# Tuning a minibinder against a PilZ domain protein

The target is a PilZ domain-containing protein from Methylobacteriaceae, or possibly one domain of it.

Target sequence: MADWREAVSRGDRPARTPSPKRFRVMQQGRIVLGPEHLLPCIVRDLSPRGASLRLPRPTALPERFDLVIAGHELRTVAVQLRWQRADFAGVTFLPRD

Starting minibinder, 63 residues: GSLYVRKDYIRLRFSQGSIIIAYKDGRVEVKSAKPLSNLSEEDQRLFDRLVRLYLAIRRRLAQ

Predicted complex (target, then binder):
């Protein structure tokens, strides 16, 4: 694992990789399980890579689904389920194209 | 809530704020005056209806 042994530029340590910032947002969300099936959730935090969600109750989620997020815009993003524990779930955003 | 319709947008007003669905350049943008966090049960039902309408519009535009 030395791919960036010389990647250490002057920029110095961490500047290196900007870890995606995670923001605690606590916004209304809707998990789209089908054309007429919405599961409410709270989007607890949000980053460029994904989000964590709280469900009203432990509910099995599909591997991929659309998530509607009521932030400063109402957005629909395709997501991949990464983990689920009790009434919490973690998802990552899928590429549009 | 209350519904206001103009030629290029629709606004739905909740007790906590509003959501605007705007049509522009063949695209649909949905904006909110501020993030929606805590909603009453009644406002959650209104939000569900708005989300269903939004998704239906998006589906038609994606075809």
């Amino acid at each position: 694992m030395a791919d960036w042994r010389e990647a250490v530029s002057r920029g110095d340590r961490p500047a290196r990789t900007p870890s995606p910032k995670r923001f605690r947002v606590m916004q209304q969300g809707r998990i789209v399980l089908g054309p007429e099936h919405l599961l409410p959730c709270i989007v607890r935090d949000l980053s460029p890579r994904g989000a964590s969600l709280r469900l009203p109750r432990p509910t099995a989620l599909p591997e991929r689904f659309d998530l509607v997020i009521a932030g400063h815009e109402l957005r629909t993003v395709a997501v991949q389920l990464r983990w689920q524990r009790a009434d919490f779930a973690g998802v990552t955003f899928l590429p549009r194209d | 809530g209350s519904l206001y319709v103009r030629k290029d947008y629709i606004r739905l007003r909740f007790s906590q704020g509003s959501i605007i669905i705007a049509y522009k350049d063949g695209r649909v943008e949905v904006k909110s005056a501020k993030p929606l966090s805590n909603l009453s049960e009644e406002d959650q039902r209104l939000f569900d209806r708005l989300v269903r309408l939004y998704l239906a519009i998006r589906r038609r535009l994606a075809q």

The site spans target strands bearing nonpolar M26, V32, L38, V68, A70 and L74 alongside polar Q28 and R30, with loops at P35–E36 and G71–E73. The binder meets it with a helix, the preceding loop and part of its sheet. All structures and binding effects here are computed predictions, not measurements.

Each variant is compared with the baseline, the best design so far. Replacements always refer to the binder.

## R6G/Y23D/S37A

Binder R6, in a loop, and Y23, in the third strand, have no steady target contact, while loop residue S37 grazes target M26 and Q28. The variant is predicted to weaken binding.

No reliable pose emerges. Glycine's flexibility or aspartate's poor fit in strands could unsettle the fold, but their effects cannot be separated.

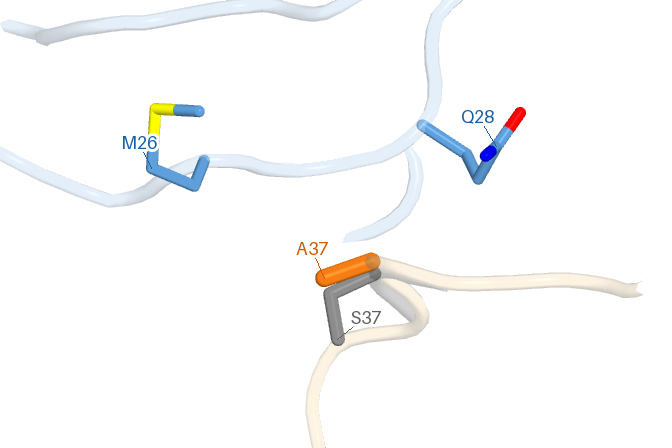
S37A near target M26 and Q28, with the old side chain gray, the new one orange and target residues blue. Dashes in these pictures mark polar contacts in a single prediction; the description keeps to bonds found in a majority of the models.

## L50F/A56R

Neither L50 nor A56 in the binder helix steadily touches the target. Replacing both is predicted to strengthen binding greatly, and this becomes the baseline.

F50 rests against target L74 and R56 forms a salt bridge with target E36, although binder S32 loses its backbone hydrogen bond to target H72. Added nonpolar contact and charge pairing may both contribute.

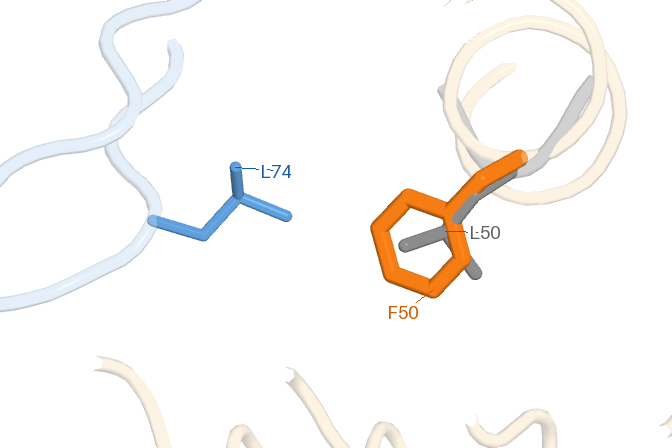
L50F beside target L74.

## F47Q

Binder F47 reaches from the helix to target Q28, R30, A70 and L74. Glutamine here is predicted to weaken binding sharply.

The binder can no longer be placed with confidence. A polar amide probably cannot replace the ring's broad cover of this patch.

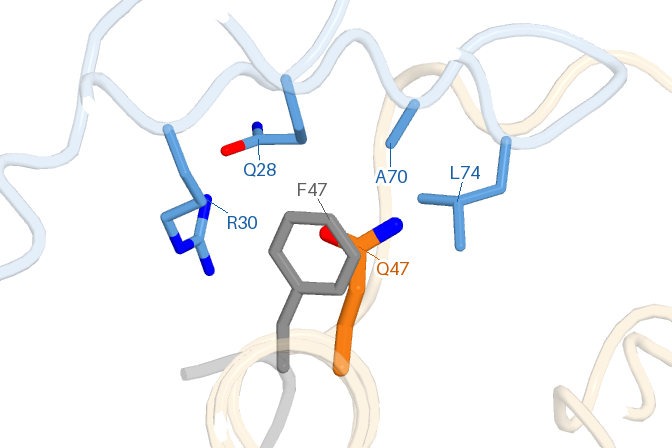
F47Q with target Q28, R30, A70 and L74.

## I19D/K34H/L39G

Binder I19, in the third strand, contacts target L74. In the binder loop, K34 brushes target G71 and L39 lies against target Q28. Together the replacements are predicted to weaken binding.

None of the new residues holds a steady contact. Losing nonpolar side chains is a plausible cause.

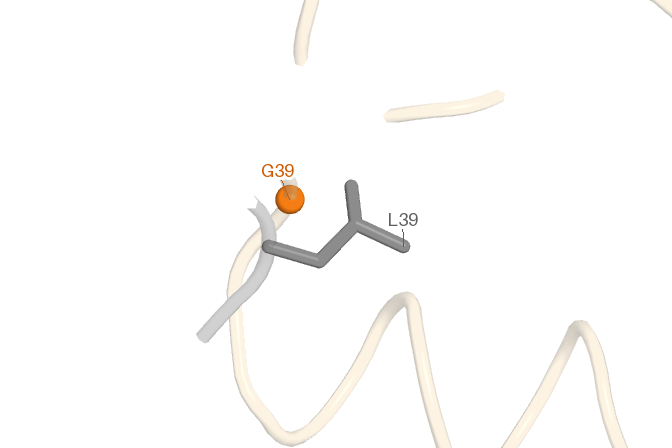
L39G, with the old binder laid onto the new pose.

## L36A/L39Q/Y54I

Binder loop residue L36 meets target Q28 and A70 through packing and backbone hydrogen bonds. Binder L39 also touches Q28, and helix residue Y54 covers target L74. The prediction is much weaker binding.

All three new residues only skim the target, and the backbone bonds at position 36 disappear, suggesting a looser fit in both loop and helix.

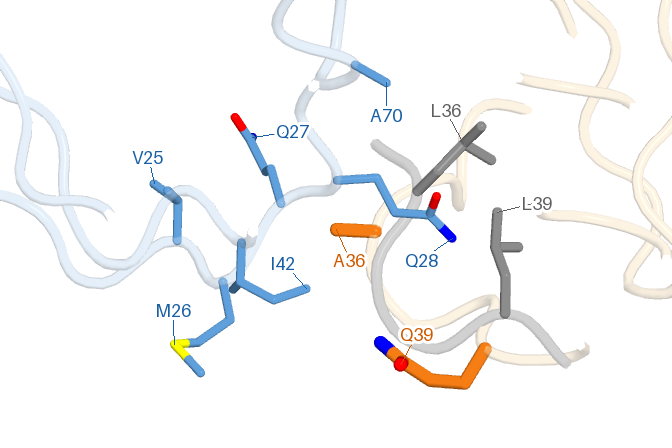
L36A/L39Q near target M26, Q27, Q28 and A70.

## R52H/Y54F

On the binder helix, R52 forms a salt bridge with target E36, bonds to its backbone and touches target L38. Y54 contacts target L74. Predicted binding is essentially unchanged, so the baseline stays.

H52 lies against E36 and L38, and F54 still meets L74. Retained packing may explain why the charge and hydroxyl appear dispensable in this pair.

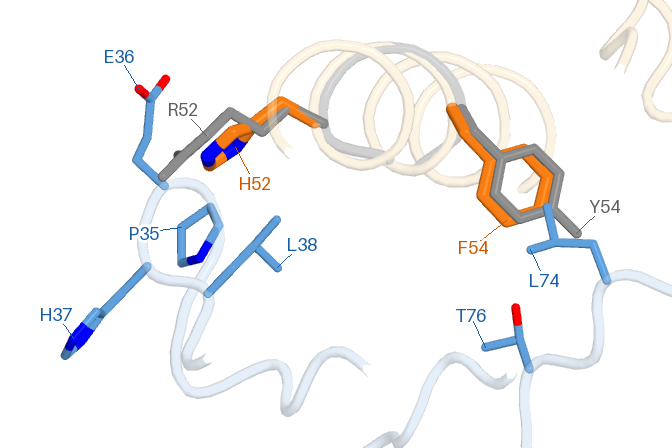
R52H/Y54F with target E36, L38 and L74.

## L36I/F47L

Binder L36 holds target Q28 and A70, while F47 spans those residues plus target R30 and L74. This pair is predicted to weaken binding.

I36 keeps the packing without the backbone bonds, and L47 misses A70 and L74. Shape and reach seem to matter even when both residues stay nonpolar.

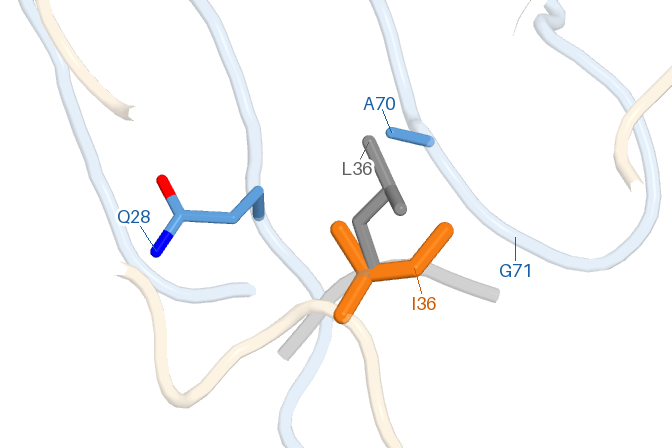
L36I beside target Q28, A70 and G71.

## L36F/F47Y/R52H

Binder L36 and F47 share the patch around target Q28 and A70, and R52 engages target E36 and L38. Weaker binding is predicted.

F36 keeps a backbone bond to Q28 but only leans on A70. Y47 loses target A70 and L74, while H52 retains contact without a salt bridge. Since R52H was tolerated alongside Y54F, the aromatic replacements are the likelier cause.

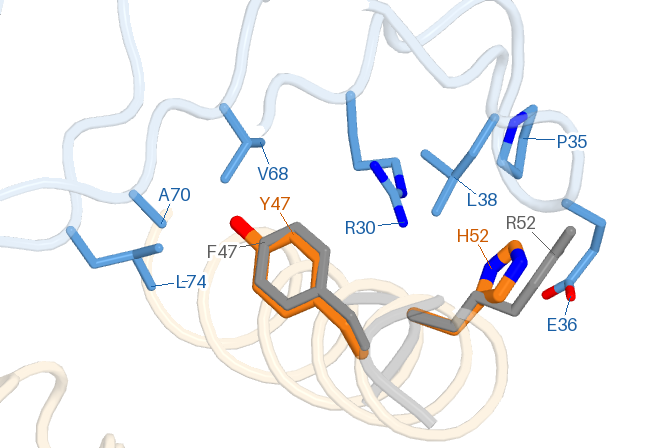
F47Y/R52H with target R30, E36, L38, A70 and L74.

## V51R

Binder V51 sits on the helix among target R30, L38 and V68. Arginine is predicted to weaken binding severely.

No dependable pose results. A long, positive side chain probably fits poorly in a tight, largely nonpolar space beside another arginine.

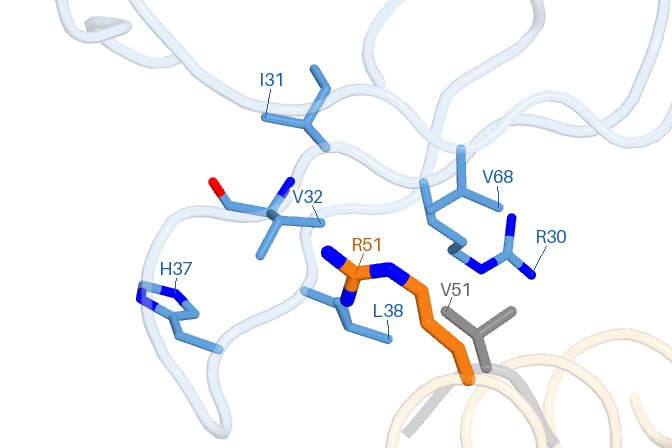
V51R laid onto the earlier design's pose, near target R30, L38 and V68.

## L55V

One helical turn along, binder L55 touches target V32 and V68. Shortening it is predicted to weaken binding greatly.

V55 reaches only V32. Its shorter reach and lower preference for helices may both count.

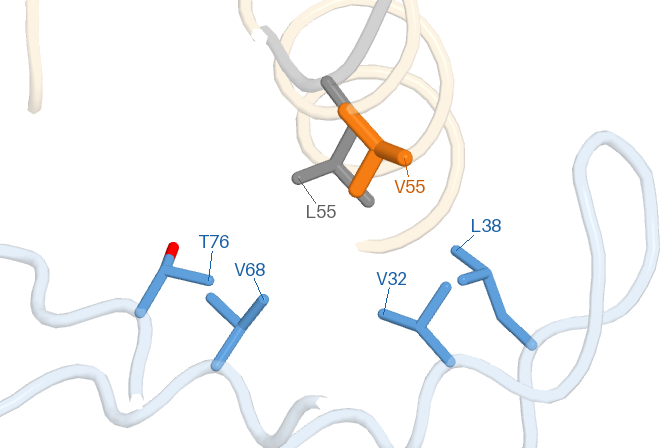
L55V with target V32, L38, V68 and T76.

## D48T

Binder D48, on the helix, forms a salt bridge with target R30. Threonine is predicted to strengthen binding and is carried forward.

T48 hydrogen-bonds to R30 and contacts target L38, so its hydroxyl and methyl appear to suit this mixed surface. Contacts also shift elsewhere: binder V28 gains target L74 and V30 gains target H72 and E73, while binder P35 loses its partners.

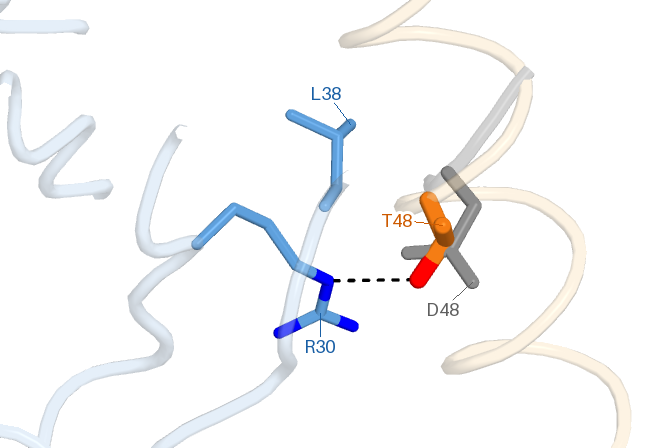
D48T beside target R30 and L38.

## S32I

Binder loop residue S32 has no steady contact in this baseline. Isoleucine is predicted to weaken binding markedly.

I32 nestles against target A70, H72, E73 and L74 and makes a backbone bond with H72, while binder V28 and V30 lose their recent contacts. The rearrangement may be costly, but the contacts do not clearly explain the loss.

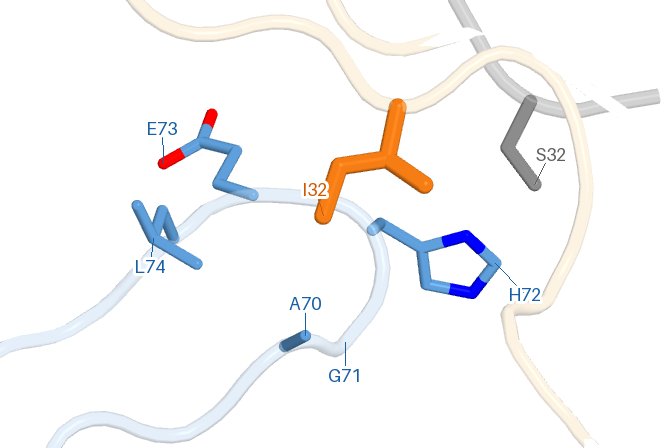
S32I with target A70, H72, E73 and L74.

## Q44S

Binder Q44, early in the helix, bonds through its backbone to target R30. The replacement is predicted to weaken binding.

S44 keeps that bond and adds a side-chain bond to R30. However, binder V28 leaves target L74, and binder R52 and R59 lose bonds to the backbone of target E36 and P35. These distant losses may outweigh the local gain.

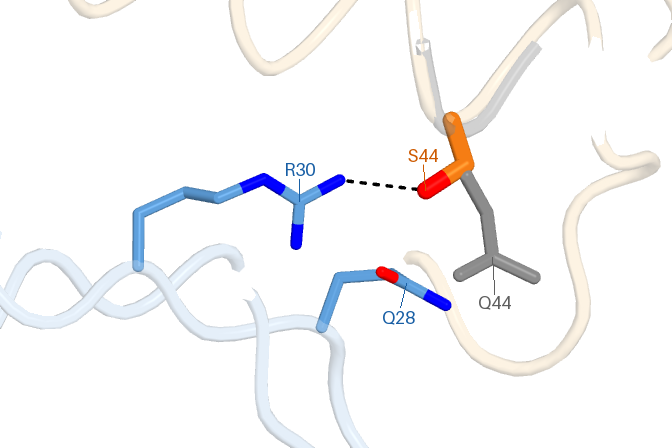
Q44S near target Q28 and R30.

## S37M

Binder S37 lightly touches target M26 from the loop. Methionine leaves predicted binding about level and is not kept.

M37 settles against M26, and binder L36 gains a backbone bond to target Q28. Contacts at this edge may be too exposed to add much.

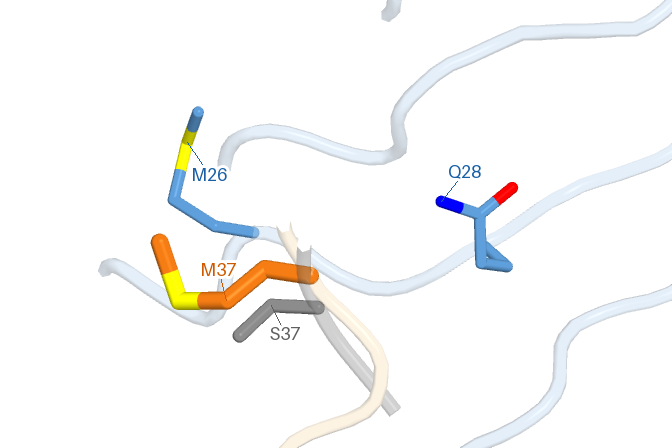
S37M beside target M26 and Q28.

## L55F

Binder L55 contacts target V32 in the current baseline. Phenylalanine is predicted to weaken binding substantially.

The ring reaches target V32, V68 and T76, but binder V51 loses target R30 and binder R59 loses target P35. Extra bulk may displace the helix. Together with L55V, this suggests a narrow size preference.

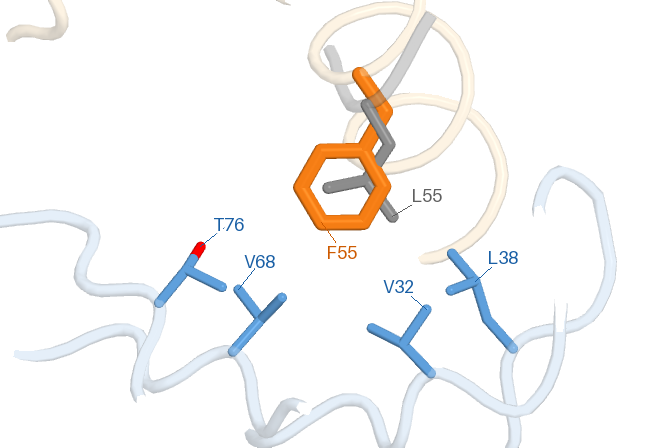
L55F with target V32, L38, V68 and T76.

## V51I/R59I

Binder V51 contacts target R30, L38 and V68. Near the helix end, R59 bonds to the backbone of target P35 and pairs with target E36. A large weakening of binding is predicted.

I51 keeps its partners and adds target L74, whereas I59 loses contact. Losing arginine's polar interactions is a likely cause, though crowding at 51 remains possible.

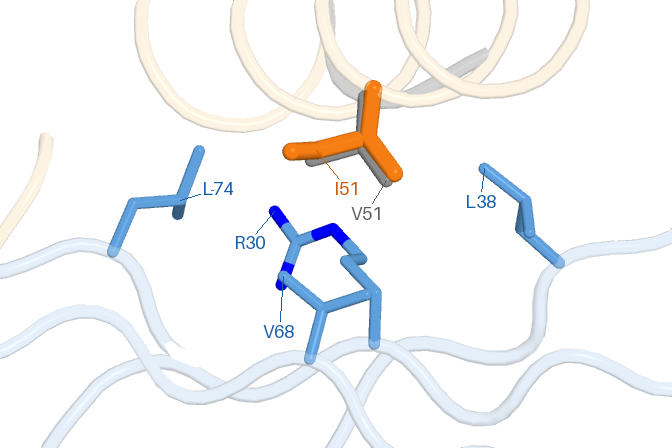
V51I among target R30, L38, V68 and L74.

## L36I/Q44M/R52K

Binder L36 now only grazes target Q28 and A70, Q44 bonds to target R30, and R52 pairs with target E36. The combination is predicted to weaken binding.

I36 remains loosely engaged and M44 keeps the backbone bond. K52 touches target E36 and L38, but neither it nor binder R59 forms a salt bridge with E36. Reduced charge pairing may be responsible.

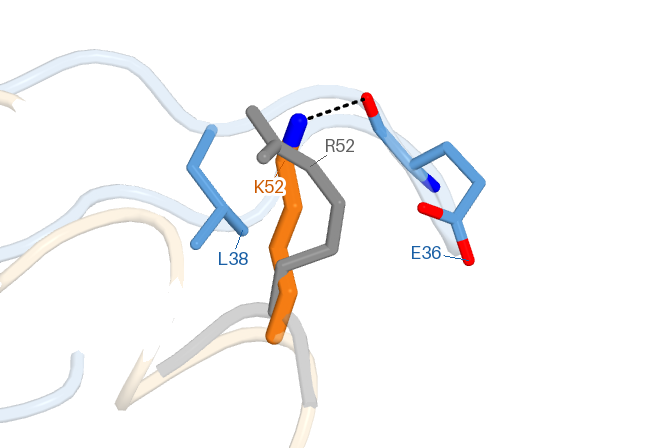
R52K beside target E36 and L38.

## I21T/S32I/Q44S

Binder I21, in the third strand, and S32 lack steady contacts, while Q44 bonds through its backbone to target R30. The trio is predicted to strengthen binding and becomes the baseline.

T21 makes no steady contact, I32 merely brushes target G71, and S44 adds a bond to R30. Binder L36 gains a backbone bond to target Q28. S32I and Q44S were each unfavorable alone, so their effects depend on context. T21 might alter how the sheet sits, but the contacts do not establish this.

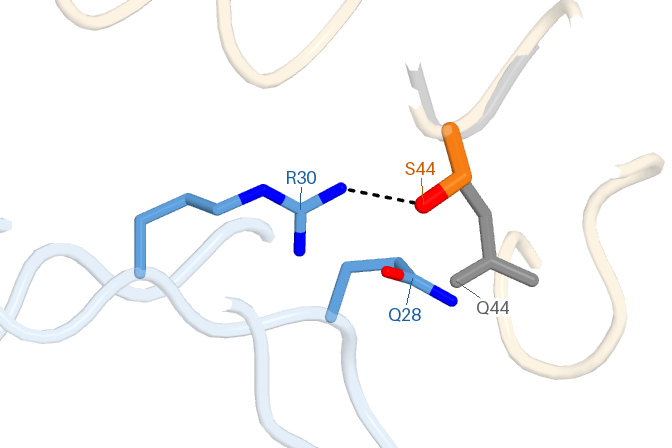
Q44S with target Q28 and R30.

## The resulting design

The best design carries I21T/S32I/Q44S/D48T/L50F/A56R and is predicted to bind far more strongly than the start, in a confidently modelled pose.

Final sequence: GSLYVRKDYIRLRFSQGSIITAYKDGRVEVKIAKPLSNLSEEDSRLFTRFVRLYLRIRRRLAQ

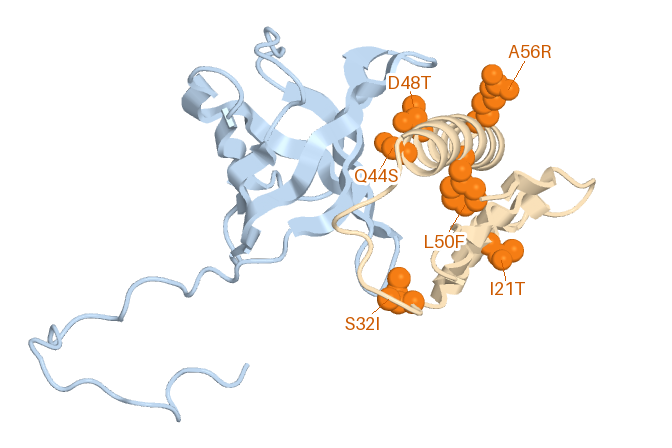
The final complex, with the target pale blue, the binder pale orange and side chains that differ from the start as orange spheres.

## What this target wants

The predictions favor a binder helix with a closely fitted nonpolar face: phenylalanine at 47 over target Q28, R30, A70 and L74, compact valine at 51 against target L38 and V68, leucine at 55 against target V32, and probably an aromatic ring at 54 over target L74.

Around that core, they favor small hydroxyl side chains facing target R30, namely T48 and, in the right combination, S44. Binder arginines at 52, 56 and 59 complement target E36, although 52 can tolerate histidine. R56 and F50 were tested only together, and F50's contact does not persist in the final interface. In the binder loop, the favored designs keep L36 and L39 beside target Q28.

The predictions disfavor glutamine at 47, arginine at 51, a smaller or bulkier residue at 55, and combinations that trim the loop leucines or remove R59. Extra contacts at one position are a poor guide when they come at the expense of contacts elsewhere.